Biochemist: The target is an ACT domain-containing protein from unclassified Candidatus Peregrinibacteria, possibly just one domain of it: MATDIYTNELLDKQHSLRYIMILAKNVVGILNRIASLMRRKRYNMEEVSVSFDNNNRAHILLAVDGRLIDVQHLINLFMKLHDVFEAYDATFQNEKLYNAFYVLEKNEKSFKEYPKDTVRIVKVNGSYKGIFMVPLEETTEFLKFLRSRGSDYEHRLLSLI

The starting design is a 63-residue minibinder: SDEKTYDVFVIRFDDNGVPFDIFFVVKDGDKFDVSASFIGYGGADDEAIEAFFNAAQYYLKNR

Predicted complex (target, then binder):
Amino acid sequence: MATDIYTNELLDKQHSLRYIMILAKNVVGILNRIASLMRRKRYNMEEVSVSFDNNNRAHILLAVDGRLIDVQHLINLFMKLHDVFEAYDATFQNEKLYNAFYVLEKNEKSFKEYPKDTVRIVKVNGSYKGIFMVPLEETTEFLKFLRSRGSDYEHRLLSLI
Amino acid sequence: SDEKTYDVFVIRFDDNGVPFDIFFVVKDGDKFDVSASFIGYGGADDEAIEAFFNAAQYYLKNR
């Protein structure tokens, strides 16, 4: 069974992602300092998600390409930054990590053909945008389904605290 | 069974060509947490990153 080259590259990329959680003091410029470190190393931040807790701390989640970046070395660099309390590889500790998928369909009933339930459907310009919360460990299979169906989609990293 | 009930509200911004989303996640009718994300680039300018962080802070403060 043949899968096109672009789908295979997408799935390989998704499989290669590593997720670094950074627990830092919620101060002005903290994310820019992290981004500056990444820029100096010429490391790409594939995606960034930020959440905040009740103890004046920011939970910064970075998605990086584990094929290109030494994740443990990068974690060690983050731990040297002022106002960073903790940094660790969250890739395999992802019970509260999701991808929010936005899928566009012309017919609202089309979402019944999906392997997961939507958490919300919004009407947009005569079409329907279905929102799915997909656990990180299920993302590759969901992407495969979307690609095989030819769905119009986008996704964002979503962290619940 | 163990199915969690979530409702998710998304506000999308496009600031200087950098799109990002703010999520409000509600579990079982309780207002919960704010999470923000964007698709980032190693070369994204500091203004866009700062706008992202400030927007997330704003919605946290006003949840």
């Amino acid at each position: 069974m043949a899968t096109d080259i672009y789908t295979n590259e997408l799935l390989d990329k998704q499989h290669s992602l590593r997720y670094i959680m950074i627990l830092a003091k919620n101060v002005v410029g903290i994310l820019n300092r992290i981004a500056s470190l990444m820029r100096r190393k010429r490391y790409n931040m594939e995606e960034v998600s930020v959440s905040f807790d009740n103890n004046n701390r920011a939970h910064i989640l970075l998605a990086v390409d584990g094929r290109l970046i030494d994740v443990q070395h990068l974690i060690n660099l983050f731990m040297k930054l002022h106002d960073v309390f903790e940094a660790y590889d969250a890739t395999f500790q992802n019970e509260k990590l999701y991808n929010a998928f936005y899928v566009l369909e012309k017919n609202e009933k089309s979402f019944k053909e999906y392997p997961k339930d939507t958490v919300r459907i919004v009407k947009v310009n005569g079409s329907y945008k279905g929102i799915f919360m997909v656990p990180l460990e299920e993302t590759t299979e969901f992407l495969k389904f979307l690609r095989s169906r030819g769905s119009d989609y986008e996704h964002r990293l979503l962290s619940l605290i | 069974s163990d199915e969690k009930t979530y409702d998710v509200f998304v506000i999308r911004f496009d600031d200087n060509g950098v799109p990002f989303d703010i999520f409000f996640v509600v579990k079982d009718g309780d207002k919960f947490d704010v999470s923000a994300s964007f698709i980032g680039y190693g070369g994204a300018d500091d203004e866009a990153i700062e706008a992202f962080f400030n927007a997330a802070q704003y919605y946290l403060k006003n949840r």

How does it sit?

Structural biologist: Its third strand pairs with the target's strand from E46 to V50. Its first two strands cover target Y102, M133, L158 and L160, while its helix lies against target L31, V50 and F52. All structures and effects here come from a model's assessment of the predicted interface, not from measurement.

Biochemist: What does S35→V do in the binder's third strand?

Structural biologist: It is predicted to destabilize the complex. Serine hydrogen-bonds to target S49, S51 and the S159 backbone. Valine lacks the hydroxyl, which may explain why the mutant cannot be placed reliably.

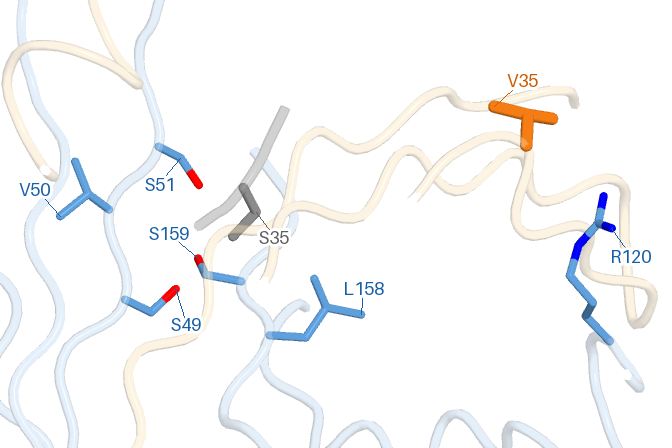
S35→V overlaid on the parent pose near target S49, S51 and S159, with the old side chain gray, the new one orange and target residues blue. Dashes in these pictures mark polar contacts in a single prediction; the description keeps to bonds found in a majority of the models.

Biochemist: And A36→G in that strand, with E50→R in the helix?

Structural biologist: Together they are computed to be strongly unfavorable. A36 makes backbone hydrogen bonds to target S49 and V50, while E50 grazes target N32. Glycine might loosen the strand, but the pose is uncertain and the two effects are inseparable.

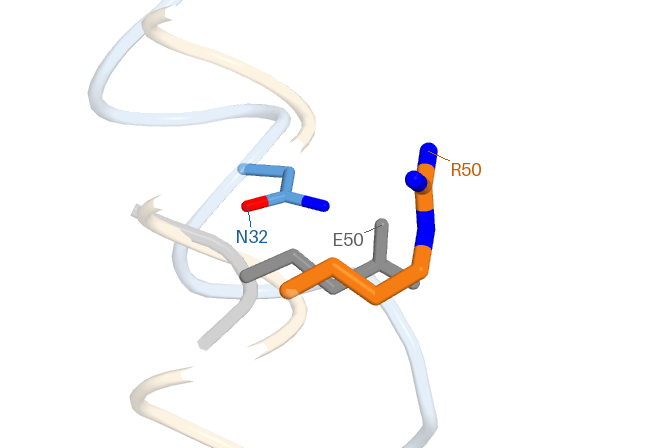
E50→R beside target N32.

Biochemist: What about D7→L in the first strand?

Structural biologist: That is computed to be unfavorable. Aspartate forms a salt bridge with target R120, which leucine cannot replace. That loss is a plausible cause, though no dependable pose emerges.

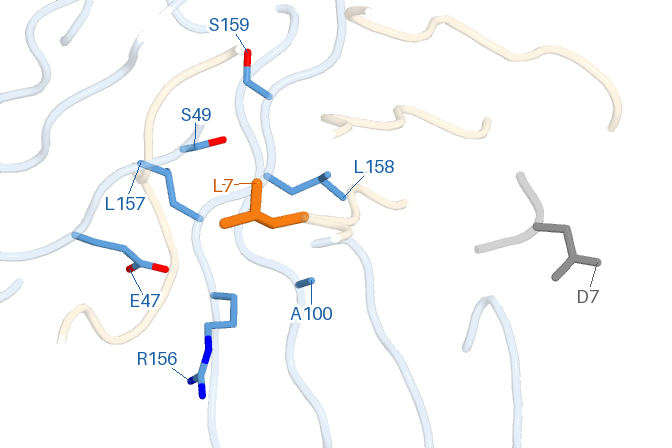
D7→L overlaid on the parent pose, with target S49, R156 and L158.

Biochemist: How does D21→E fare in the second strand?

Structural biologist: It is predicted to destabilize the complex. D21 rests against target Y102, hydrogen-bonds to it and pairs with target R156. The mutant's placement is unclear, but glutamate keeps the charge, so its extra length may be the problem.

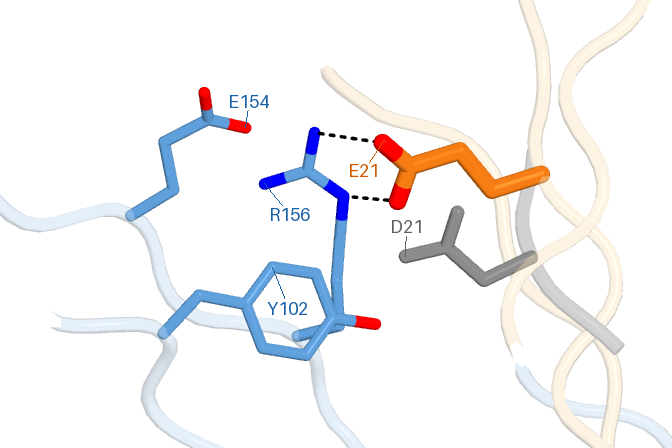
D21→E near target Y102, E154 and R156.

Biochemist: Suppose S37→G in the third strand accompanies F53→L in the helix?

Structural biologist: The prediction is a large destabilization. S37 contacts target S49 and hydrogen-bonds to the target's L157 backbone, while F53 nestles among target I30, L31, V50 and F52. Trimming either could cost contacts, and no reliable structure shows which matters.

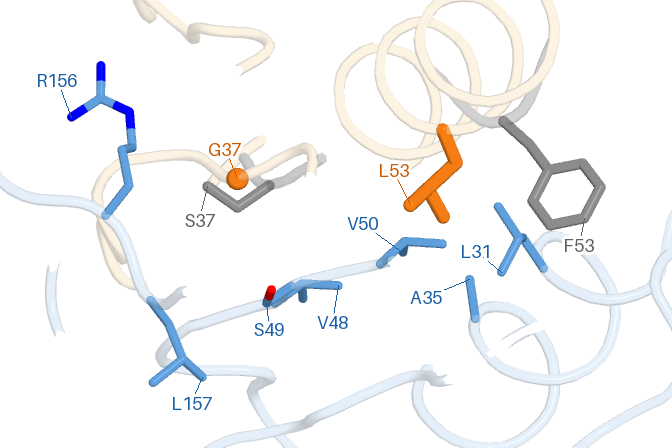
S37→G and F53→L with target L31, S49, V50 and L157.

Biochemist: And F53→Y alone?

Structural biologist: This change is predicted to stabilize the complex, and it enters the parent sequence. Tyrosine keeps phenylalanine's hydrophobic partners, reaches target A58 and hydrogen-bonds to target N26. The site appears to suit a ring with a polar tip.

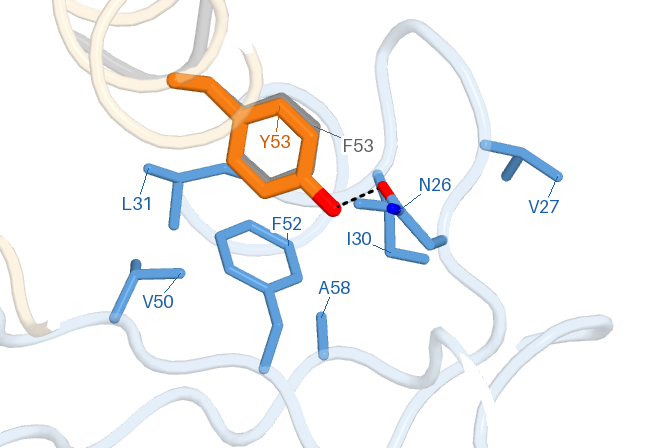
F53→Y among target N26, I30, L31, V50, F52 and A58.

Biochemist: What about A56→G, further along the helix?

Structural biologist: It is computed to be unfavorable. Alanine's methyl sits against target F52, which glycine scarcely reaches, and binder V8 loses a backbone hydrogen bond to target R120. Poorer packing and a more flexible helix could both contribute.

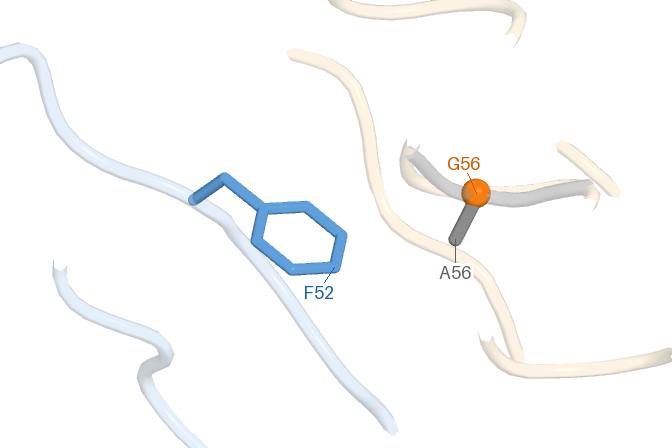
A56→G beside target F52.

Biochemist: What happens with Y6→F in the first strand?

Structural biologist: The complex is predicted to be greatly destabilized. In this parent sequence, Y6 lies against target V119, M133 and L160 and hydrogen-bonds to target Y98. Only the hydroxyl is removed, so it seems important, although the mutant has no trustworthy pose.

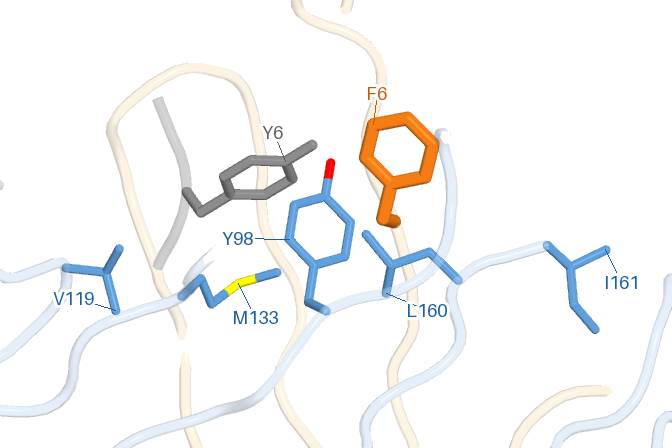
Y6→F overlaid on the parent pose near target Y98, V119, M133 and L160.

Biochemist: And F38→K in the third strand?

Structural biologist: That is computed to be highly unfavorable. F38 meets target V48 through both backbone pairing and side-chain packing. The mutant's position is unresolved, but a charge probably suits this nonpolar spot poorly.

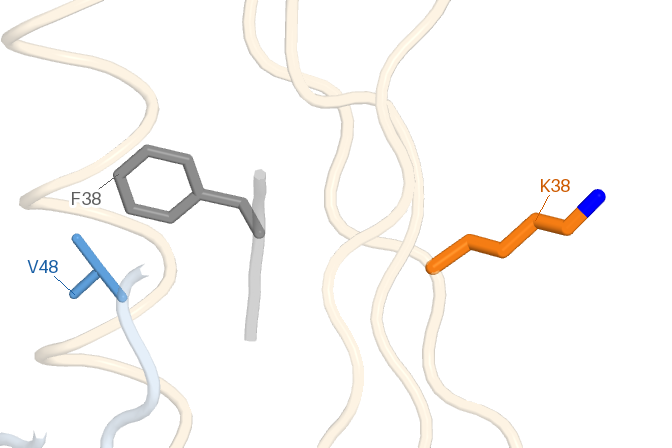
F38→K overlaid on the parent pose beside target V48.

Biochemist: What does A36→Q do?

Structural biologist: It is predicted to destabilize the complex. The binder shifts, and residue 36 trades backbone pairing with target V50 for glancing contact with target Y102, K129 and R156. Binder F9 takes over that pairing, and D7 loses its salt bridge to target R120. Glutamine may be too large for the original arrangement.

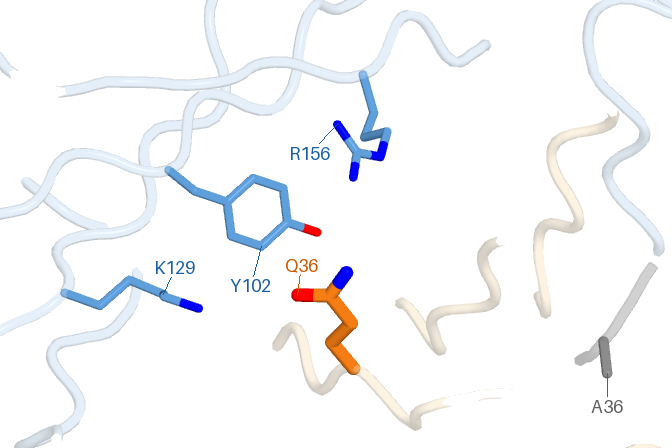
A36→Q near target Y102, K129 and R156, with the old binder overlaid on the new pose.

Biochemist: How about I39→K, along the same strand?

Structural biologist: This is computed to be favorable, so K39 joins Y53 in the parent sequence. Lysine retains isoleucine's packing against target E47 and R156 and adds hydrogen bonds to target H155, including its backbone. Binder A36 also regains a hydrogen bond to target S49. These gains apparently outweigh the nearby positive charge of R156 and binder V8's lost contact with target M133.

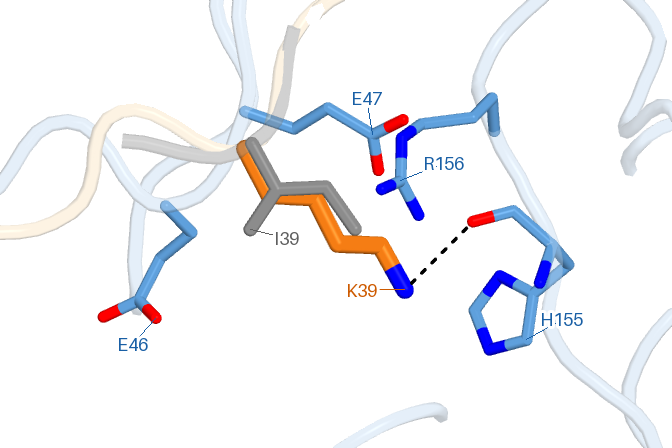
I39→K among target E46, E47, H155 and R156.

Biochemist: And D21→S?

Structural biologist: The computed effect is unfavorable. Serine holds no lasting target contact, giving up both Y102 and the R156 salt bridge. Taken with the glutamate mutant, this suggests that charge and reach both matter.

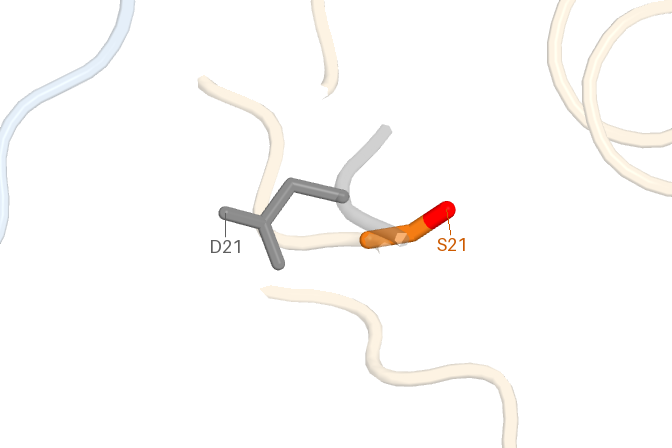
D21→S, with the old binder overlaid on the new pose.

Biochemist: What of F9→E in the first strand?

Structural biologist: It is predicted to be roughly neutral, and the parent sequence keeps F9. The ring leans on target R120, whereas glutamate only brushes it despite their opposite charges. That packing seems to contribute little.

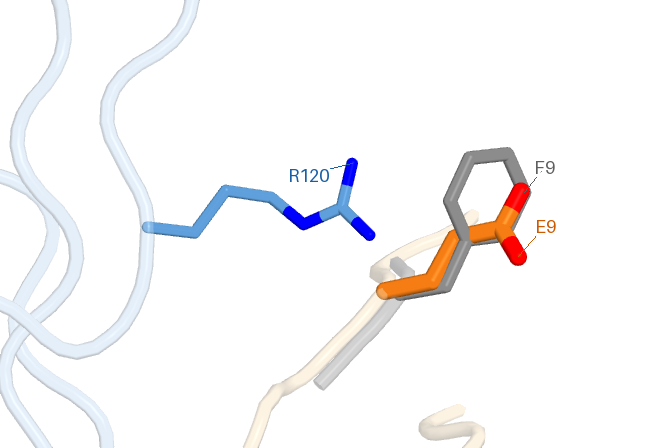
F9→E beside target R120.

Biochemist: And D7→W?

Structural biologist: It is predicted to destabilize the complex severely. Like leucine, tryptophan cannot form the salt bridge to target R120 and leaves the pose in doubt. Its bulk may account for the heavier penalty.

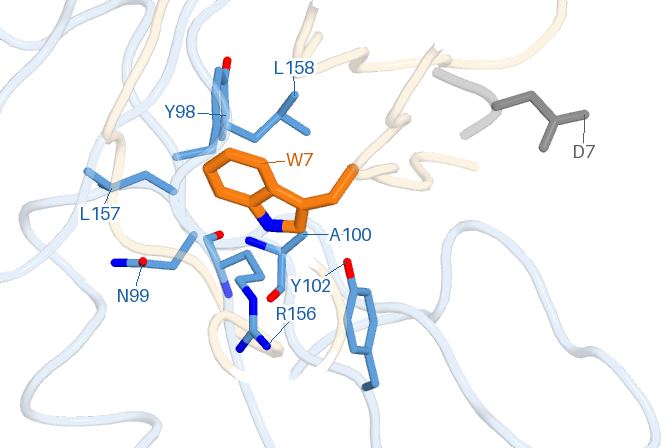
D7→W overlaid on the parent pose, with target Y98, Y102 and L158.

Biochemist: How does A36→V compare with the parent sequence?

Structural biologist: It is computed to be unfavorable. Pairing with target V50 survives, but the backbone hydrogen bond to target S49 goes, as does binder S35's bond to target S159. New contacts elsewhere, including binder Y6 with target Y98, apparently fail to compensate. A branched side chain may disturb the close fit between strands.

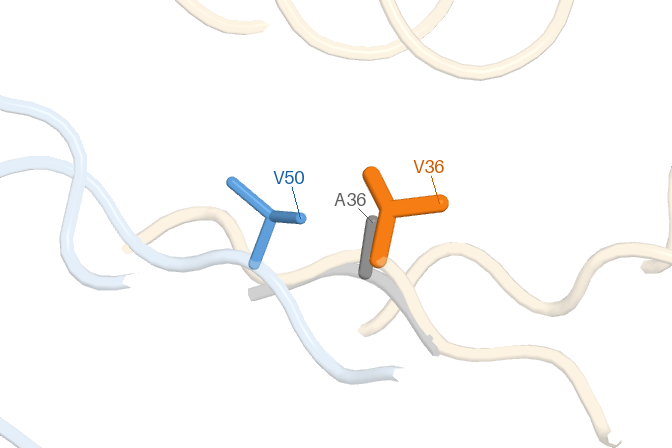
A36→V beside target V50.

Biochemist: What about F38→L together with L60→S, near the helix's end?

Structural biologist: The pair is predicted to stabilize the complex greatly, and both enter the parent sequence. L38 keeps backbone pairing with target V48 but loses the ring's packing, while S60 still touches target F52. Binder S35, S37 and A56 gain contacts with target S49, R156 and V50, respectively, though S37 loses its bond to target L157. Smaller side chains may let the interface settle, but neither change can be credited alone.

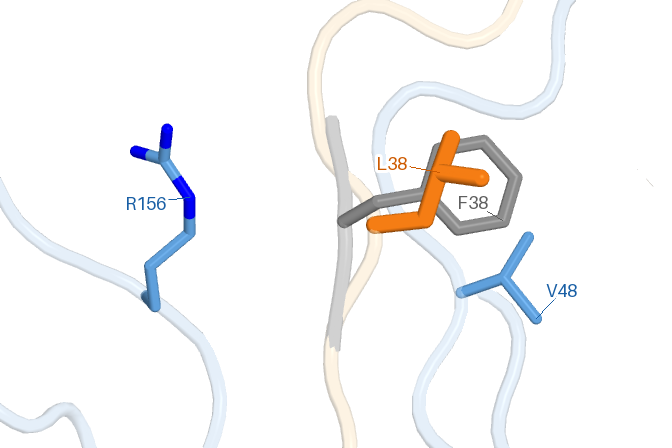
F38→L near target V48 and R156.

Biochemist: And Y6→F with G42→D, in the loop before the helix?

Structural biologist: This mutant is computed to be very unfavorable. F6 keeps target L160 but loses M133, and D42 finds no steady partner where glycine skims target N44. The helix also loses some packing on target V48 and V50. Y6→F is suspect from its earlier showing, but Y6 has no bond to target Y98 in this parent sequence, so that bond cannot explain both results. G42→D may contribute too.

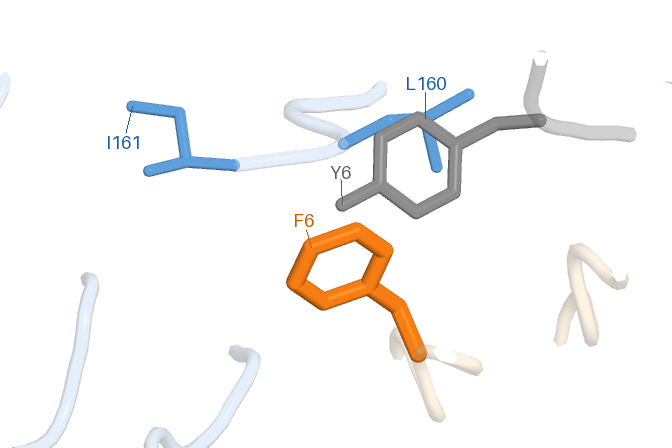
Y6→F near target L160 and I161, with the old binder overlaid on the new pose.

Biochemist: Which design is best overall?

Structural biologist: The one carrying F38→L, I39→K, F53→Y and L60→S: SDEKTYDVFVIRFDDNGVPFDIFFVVKDGDKFDVSASLKGYGGADDEAIEAFYNAAQYYSKNR

Its interface is confidently modelled and computed to be far more favorable than the starting one.

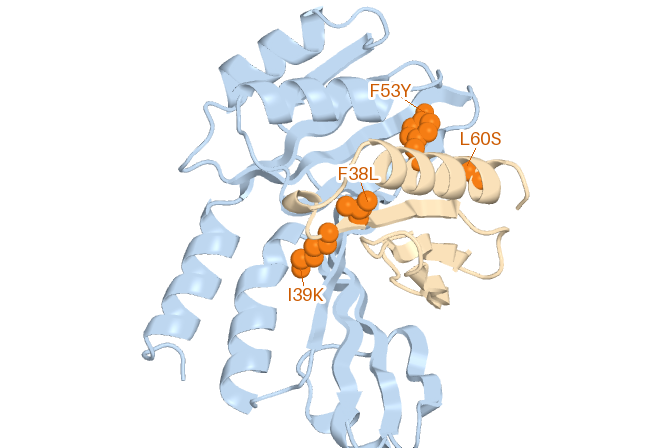
The whole final complex, with the target pale blue, the binder pale orange and the changed side chains as orange spheres.

Biochemist: So what does this target want from a binder?

Structural biologist: The predictions favor a strand paired with target E46, V48 and V50, carrying serine at 35, alanine at 36 and a lysine at 39 that reaches target H155. Elsewhere in the binder's sheet, they favor tyrosine at 6 against target M133 and L160, and aspartates at 7 and 21 facing target R120 and R156.

In the binder's helix, they prefer tyrosine at 53, which covers the hydrophobic patch around target L31 while bonding to N26, and alanine over glycine at 56. Leucine at 38 and serine at 60 are supported as a pair.

They argue against lysine at binder position 38, larger residues at 36, removing the hydroxyl at 6 or 35, and replacing either salt-bridging aspartate, even with glutamate at 21.